# Substitutions in a minibinder against a DUF2147 protein

The target is a DUF2147 domain-containing protein from Lichenihabitans.

Target sequence: MNIRKCLVALAAGYLMTLAPAYAAPKSVIGTWLTEDDAGRIRIELCKPGSDTICGFVVWMKSIKDDDGKIRLDEKNPDTKKRSRQLLGHELILSLKPNEDDRYAGKIYDADNGKSYDVTLWAEEPNEVRVKGCFLHYLCGSQTWKRVTDLAPGQLIGATGQPNGPRRDTE

Starting binder: QDEETFGIVGFTPEMIAENIRNLPKFGPTEEEAKELAELYVDAFRKHPKRFREIFSEEELEKVRKYFSEEDFEELKRLLRQ

Folding the sequences together gives this model.
């Protein structure tokens, strides 16, 4: 049903081969360092069996503001969410796959409280491309790099658990 | 290297400046222009020195009609420093 199913189907010929050298799958699932090195984003399926992806800030280079206080999601349009810590918030909001194995939907930028139309895809096994536009007029892009180490203070728990990130609705 | 990108989709001050220059080409609605202006003002406040290097009051005047008086005067103030 998705790229893994296609890769399994391609590997069906594998019963006749022992070649371990086929290319790594291009998947958006994983933890990714933003281009400015300021954050690590964990991308996962929004729920088991879903084809939509969700993404969470699991690490930040700076968790405190200029006054030494823990940074909060204080520009969030929903006033009830403004007292939540910025660390652990959901920024990739249920992106749906399209025909080109790209994911499209909304990404939230907590620095200004605005959401952007985004397309996100794995350009290479260890790179995710993020391309987004604000109101179709102001467009930018980033390349995020896969990380497999743990940074100090990185959230490692499952989404929704005390040591994990949290969903936008939680 | 230049200033780091900002925003989750990786804007640069140069991208913002060019976006402002292109407002006449885009033809945004009044509501769209207001939303864009909020983002432009935020960028200017965060990178005022860079914007003074790459963007001018003369360029801002050419696109005055896309801004509220409040936003236009704030951008102008930030360019004059």
């Amino acid at each position: 049903m998705n790229i893994r199913k296609c890769l399994v189907a391609l590997a069906a010929g594998y019963l006749m081969t022992l070649a371990p050298a086929y290319a790594a799958p291009k998947s958006v699932i994983g933890t990714w360092l933003t281009e400015d090195d300021a954050g690590r984003i964990r991308i996962e399926l929004c729920k088991p069996g879903s084809d939509t992806i969700c993404g969470f800030v699991v690490w930040m280079k700076s968790i405190k503001d200029d006054d030494g206080k823990i940074r909060l999601d204080e520009k969030n349009p929903d006033t009830k969410k403004r007292s939540r810590q910025l660390l652990g918030h959901e920024l990739i909001l249920s992106l749906k796959p399209n025909e080109d194995d790209r994911y499209a939907g909304k990404i939230y930028d907590a620095d200004n409280g605005k959401s952007y139309d985004v397309t996100l895809w794995a350009e290479e096994p260890n790179e995710v491309r993020v391309k987004g536009c604000f109101l179709h007029y102001l467009c930018g892009s980033q390349t995020w790099k896969r990380v497999t180490d743990l940074a100090p203070g990185q959230l490692i728990g499952a989404t929704g658990q005390p040591n994990g990130p949290r969903r936008d609705t939680e | 290297q230049d200033e780091e990108t900002f925003g989750i989709v990786g804007f640069t001050p140069e991208m913002i400046a060019e976006n402002i220059r292109n407002l006449p080409k885009f033809g945004p609605t009044e509501e769209e222009a207001k939303e864009l202006a909020e983002l432009y003002v935020d960028a200017f406040r965060k990178h005022p020195k860079r914007f003074r290097e790459i963007f001018s009051e003369e360029e801002l005047e050419k696109v005055r009609k896309y801004f509220s008086e409040e936003d236009f005067e704030e951008l102008k103030r930030l360019l004059r420093q």

All structures and binding effects here are computed, not measured.

## The binder's N-terminal loop and nearby helices

Problem: Binder F11 lies against target Y116, L138, C139 and G140, and binder F26 against target Y137. Evaluate the effect of F11L+F26L on affinity.

Solution: Predicted affinity increases, and this mutant becomes the parent. L11 keeps only target L138, while L26 still meets target Y137. Smaller hydrophobic side chains may fit more easily, though neither substitution is tested alone.

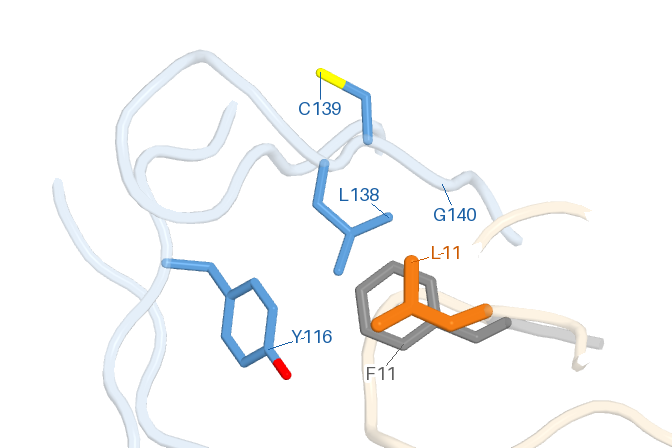
F11L beside target Y116 and L138, with the old side chain gray, the new one orange and target residues blue. Dashes in these pictures mark polar contacts in a single prediction; the text goes by what most predictions agree on, which may be fewer bonds.

Problem: Binder I8 nestles among target L91, I107, D109 and W144; L11 and L26 touch target L138 and Y137, respectively. If I8V+L11S+L26D were made, would binding suffer?

Solution: Yes, predicted binding suffers. The binder shifts, V8 keeps only a backbone hydrogen bond to target Q142, and S11 and D26 make little contact. Lost hydrophobic packing is the likely cause.

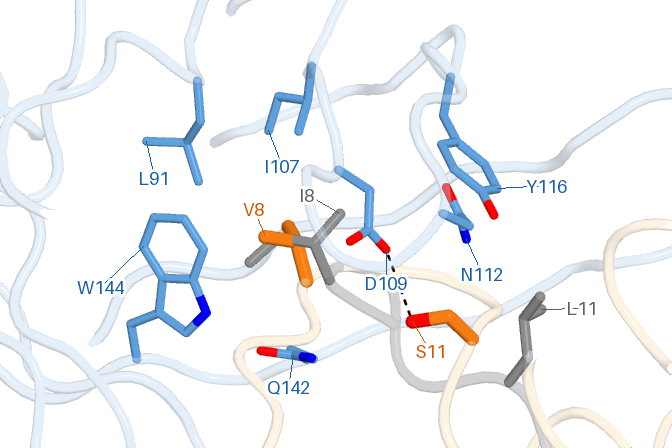
I8V and L11S with target L91, I107, Y116 and W144.

Problem: Binder K46 grazes target D111. Would L11Y+L26V+K46R, which also replaces the leucines on target L138 and Y137, disrupt binding?

Solution: Yes, modelled binding weakens. Y11 packs more widely and hydrogen-bonds to the target's L138 backbone, V26 keeps target Y137, and R46 forms a salt bridge with target D111. These gains leave the decline unexplained.

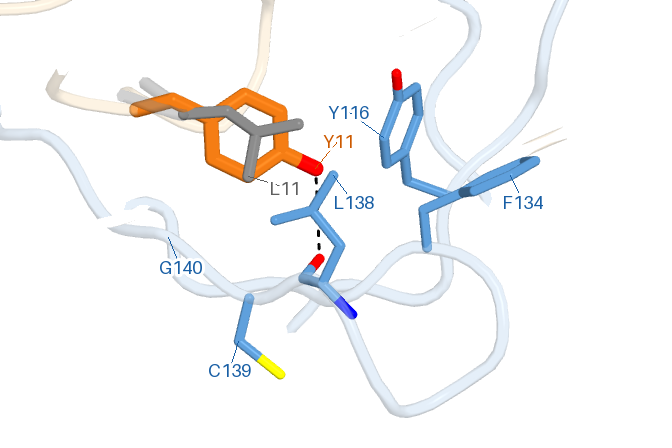
L11Y with target Y116, L138 and C139.

Problem: Binder L11 and N19 touch target L138, N19 hydrogen-bonds to the target's Y137 backbone, and L36 covers target F134, L135 and Y137. Is binding preserved in L11F+N19A+L36M?

Solution: No, it is predicted to fall. F11 regains its original contacts, but A19 loses the hydrogen bond and M36 loses target F134. Binder E35 also loses its salt bridge to target K114. Together these losses may outweigh the ring's packing.

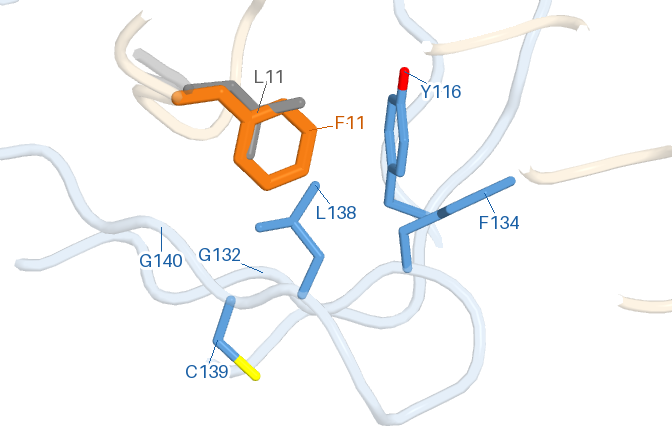
L11F with target Y116, L138 and G140.

Problem: Binder I8 occupies the target's L91/I107/W144 pocket, while V9 touches target Y116 and G132. Is I8K+V9L worth synthesizing for tighter binding?

Solution: No, it is expected to bind far worse. L9 keeps its backbone pairing with target S141 and adds contacts, but K8 loses the pocket, probably because burying a charge is costly.

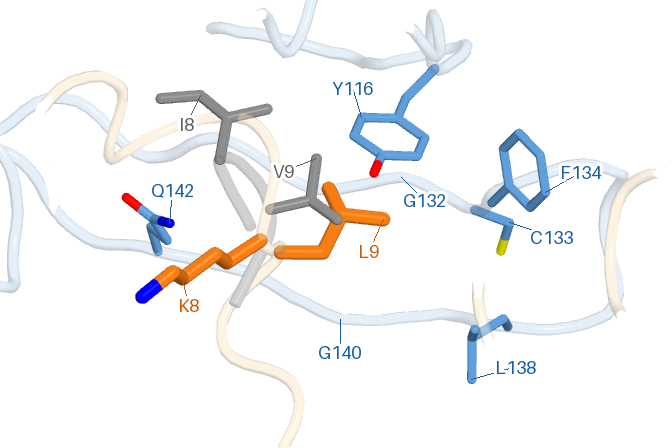
I8K and V9L with target Y116, G132 and Q142.

Problem: Binder L11 and L36 rest on the target's F134–L138 stretch, and E38 forms a salt bridge with target K114. Is L11I+L36I+E38K neutral?

Solution: No, it is predicted to be highly detrimental. No reliable pose emerges, so explanations are tentative: K38 may repel target K114, and the β-branched isoleucines may fit poorly.

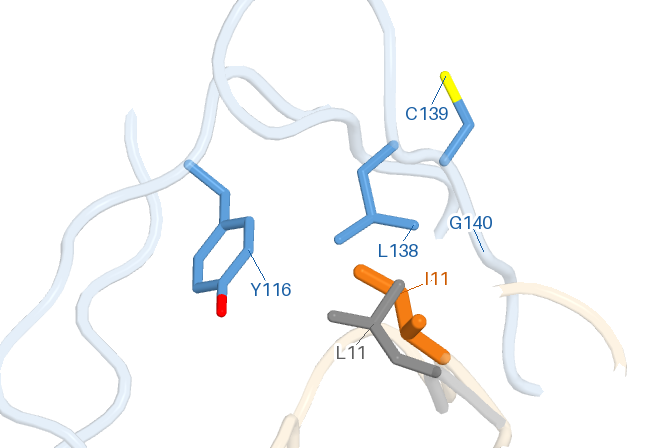
L11I with target Y116, L138 and C139.

Problem: Binder L11 touches target L138, and L26 touches target Y137. Evaluate the effect of L11F+L26T on affinity.

Solution: Computed affinity decreases. F11 packs broadly, but T26 disengages, the binder shifts, and V9 loses its backbone pairing with target S141. Position 26 may need a sizeable hydrophobic side chain to steady the pose.

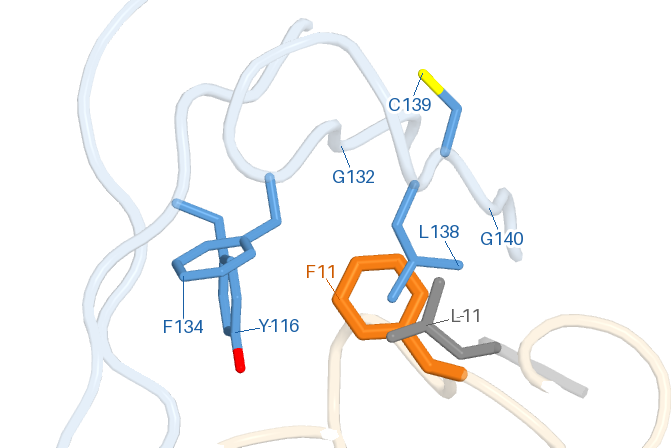
L11F with target Y116, F134 and L138.

Problem: Binder L11 touches target L138, E35 meets target K114, F134 and L135, and D42 brushes target N112. If L11R+E35Q+D42N were made, would binding suffer?

Solution: Yes, predicted binding suffers greatly. R11 makes only glancing contacts, Q35 keeps just target L135, and N42 has no steady partner. The pose moves, breaking the pairing with target S141. Arginine plausibly suits leucine's nonpolar site poorly.

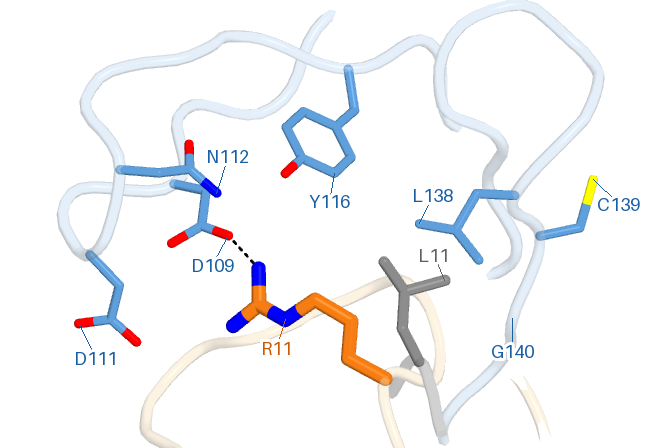
L11R with target D109, N112, Y116 and L138.

## The target's W144 pocket and the surface around K114 and L138

Problem: Binder I8 fills the pocket, I16 touches target L138, and K46 grazes target D111. Would I8L+I16M+K46G disrupt binding?

Solution: Yes, modelled binding weakens. M16 keeps its contact and G46 has none, while L8 loses target W144 and the backbone bond to target Q142. The pocket may prefer isoleucine's shape, and glycine may loosen the binder's second helix.

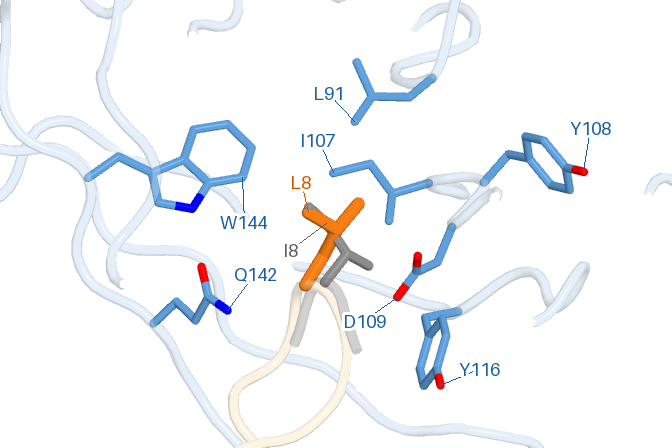
I8L with target L91, I107 and W144.

Problem: Binder M15 skims target L138 and C139, E38 pairs with target K114, and H47 has no lasting target contact. Is binding preserved in M15A+E38D+H47Y?

Solution: It is predicted to be preserved and improved, making this mutant the parent. A15 still skims the surface, D38 keeps the salt bridge, and Y47 stays unengaged. Some packing elsewhere disappears, so the contacts do not explain the gain.

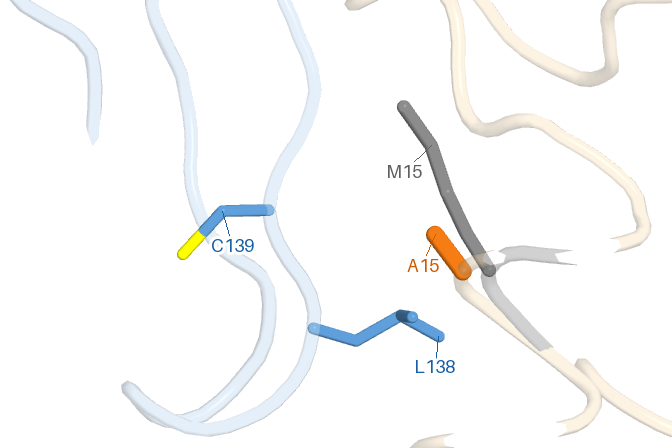
M15A with target L138 and C139.

Problem: Binder I8 sits in the pocket, and L39 lies on target Y116 and F134. Is I8F+L39I worth synthesizing for tighter binding?

Solution: No, predicted binding is much weaker. F8 reaches target T34 but loses W144, and I39 trades target Y116 for K114 and L138. The ring may be too bulky to seat well, and β-branching at 39 may strain the helix.

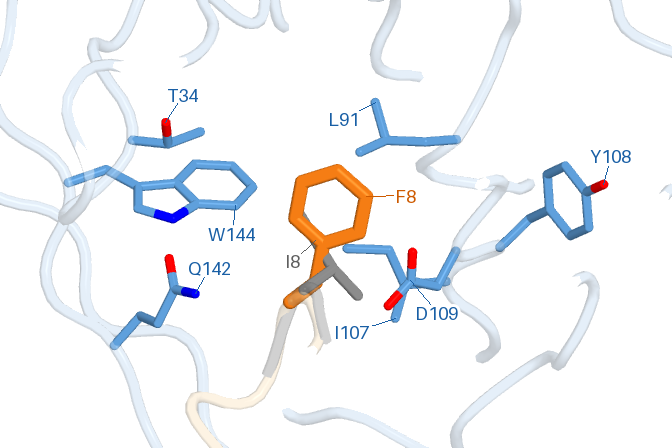
I8F with target T34, I107 and W144.

Problem: Binder F6 brushes target N112, G7 grazes target D109 and Q142, and E35 meets target K114 and F134. Is F6A+G7M+E35N neutral?

Solution: No, it is computed to be very detrimental. A6 and M7 make scant contact, and N35 loses the salt bridge to target K114. The contacts hardly explain so large a drop; perhaps the loop needs glycine's backbone freedom.

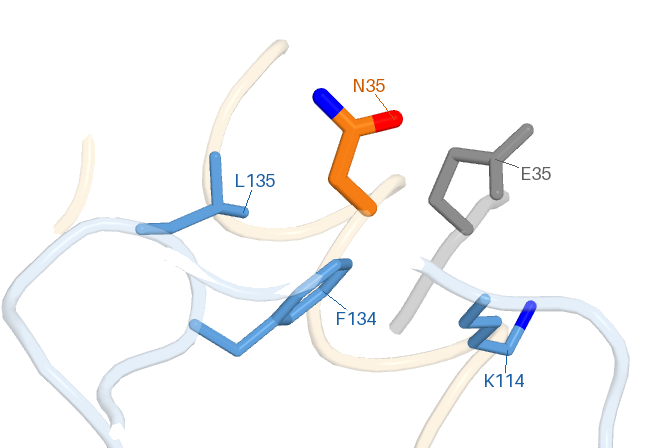
Binder E35N with target K114, F134 and L135.

Problem: Binder I8 holds the pocket, E32 touches target L135, and E35 meets target K114 and F134. Evaluate the effect of I8N+E32Q+E35L on affinity.

Solution: Predicted affinity drops sharply. Q32 hydrogen-bonds to target Y137 and L35 touches target L135, but N8 loses its packing and the salt bridges to target K114 vanish. Polar asparagine is probably a poor match for the pocket.

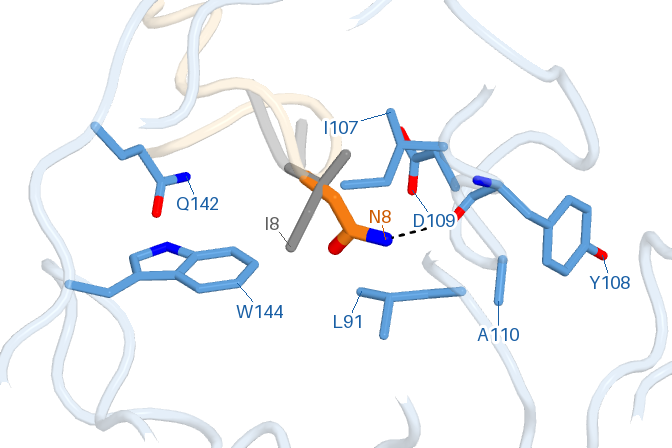
I8N with target I107, Q142 and W144.

## The binder's helices on target F134–Y137

Problem: Binder N19 touches target L138, E32 touches target L135, and E35 meets target K114 and F134. If N19S+E32K+E35A were made, would binding suffer?

Solution: No, predicted binding actually improves, and this mutant becomes the parent. S19 lies against target Y137 with a backbone hydrogen bond, while K32 and A35 keep target L135 and F134, respectively. The salt bridge from position 35 appears dispensable, perhaps because D38 still pairs with target K114.

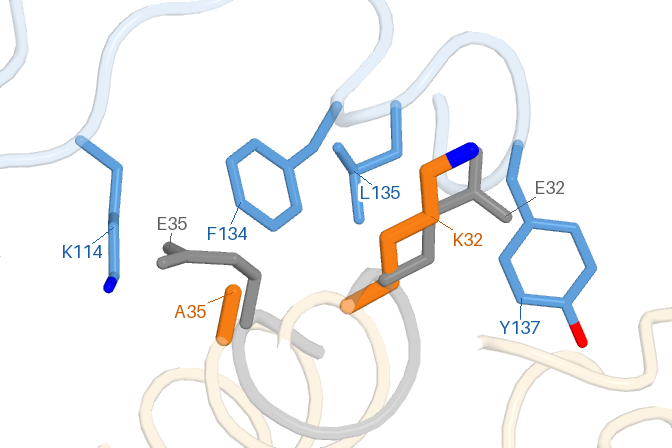
Binder E35A and E32K with target K114, F134 and L135.

Problem: Binder K32 touches target L135, L39 contacts target N112, K114 and F134, and D42 grazes target K75 and N112. Would K32L+L39K+D42G disrupt binding?

Solution: Yes, the predicted disruption is severe, and the binder cannot be placed with confidence. K39 would likely bring a positive charge beside target K114, and G42 may destabilize the helix.

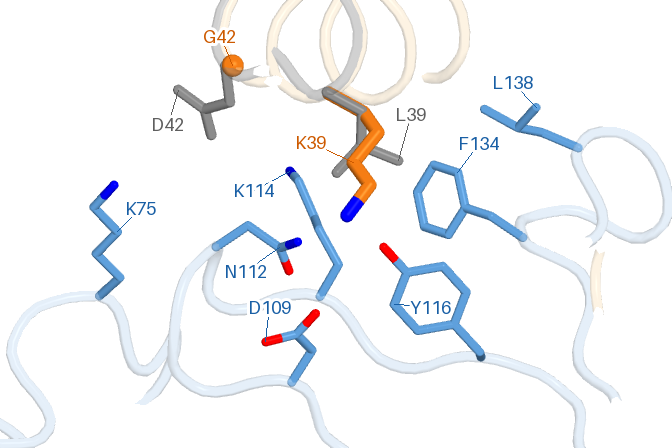
L39K and D42G overlaid on the parent's pose, with target N112, K114 and F134.

Problem: Binder V9 touches target Y116 and G132, and L36 covers target F134, L135 and Y137. Is binding preserved in V9L+L36N?

Solution: No, modelled binding is greatly reduced. L9 adds target V118 and G140. N36 hydrogen-bonds to target K114 but leaves Y137, and binder S19 loses its backbone bond. A polar residue probably suits this hydrophobic patch poorly, though L9 may also crowd the loop.

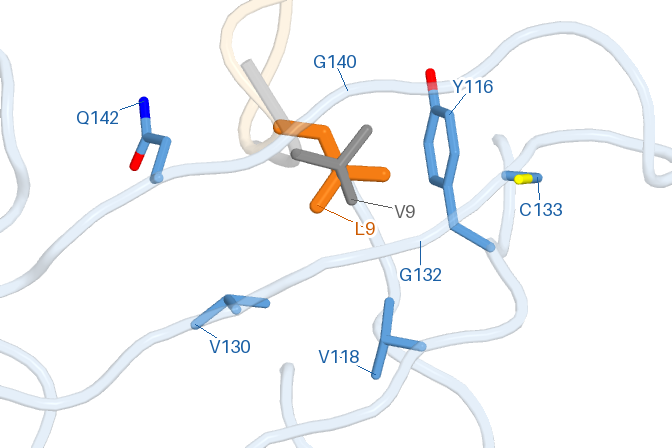
V9L with target Y116, V118 and G132.

## The whole interface

The best design carries F11L+F26L, M15A+E38D+H47Y and N19S+E32K+E35A. It has a confidently modelled interface and is predicted to bind far better than the starting binder.

Final binder: QDEETFGIVGLTPEAIAESIRNLPKLGPTEEKAKALADLYVDAFRKYPKRFREIFSEEELEKVRKYFSEEDFEELKRLLRQ

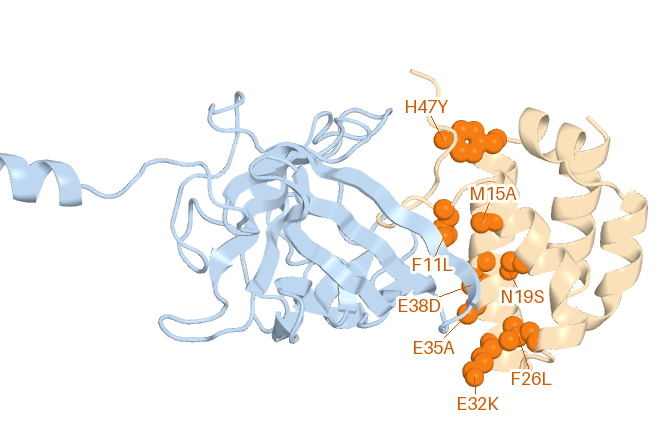
The final complex, with the target pale blue, the binder pale orange and side chains that differ from the start as orange spheres.

Because substitutions always come in groups, preferences at single positions are inferences. In the binder's loop, the predictions favor glycine at 7, isoleucine at 8 for the target's L91/I107/W144 pocket, valine at 9 with its backbone paired to target S141, and leucine at 11 against target L138.

Along the helices, they favor leucines at 26, 36 and 39 over target F134, L135 and Y137, plus an acidic residue at 38 facing target K114. Small side chains suffice at binder positions 15 and 35, as does serine at 19.

They disfavor polar or reshaped side chains at 8, polar replacements for the interface leucines, lysine at 38 or 39, and glycine within the second helix. Extra contacts alone do not ensure tighter predicted binding.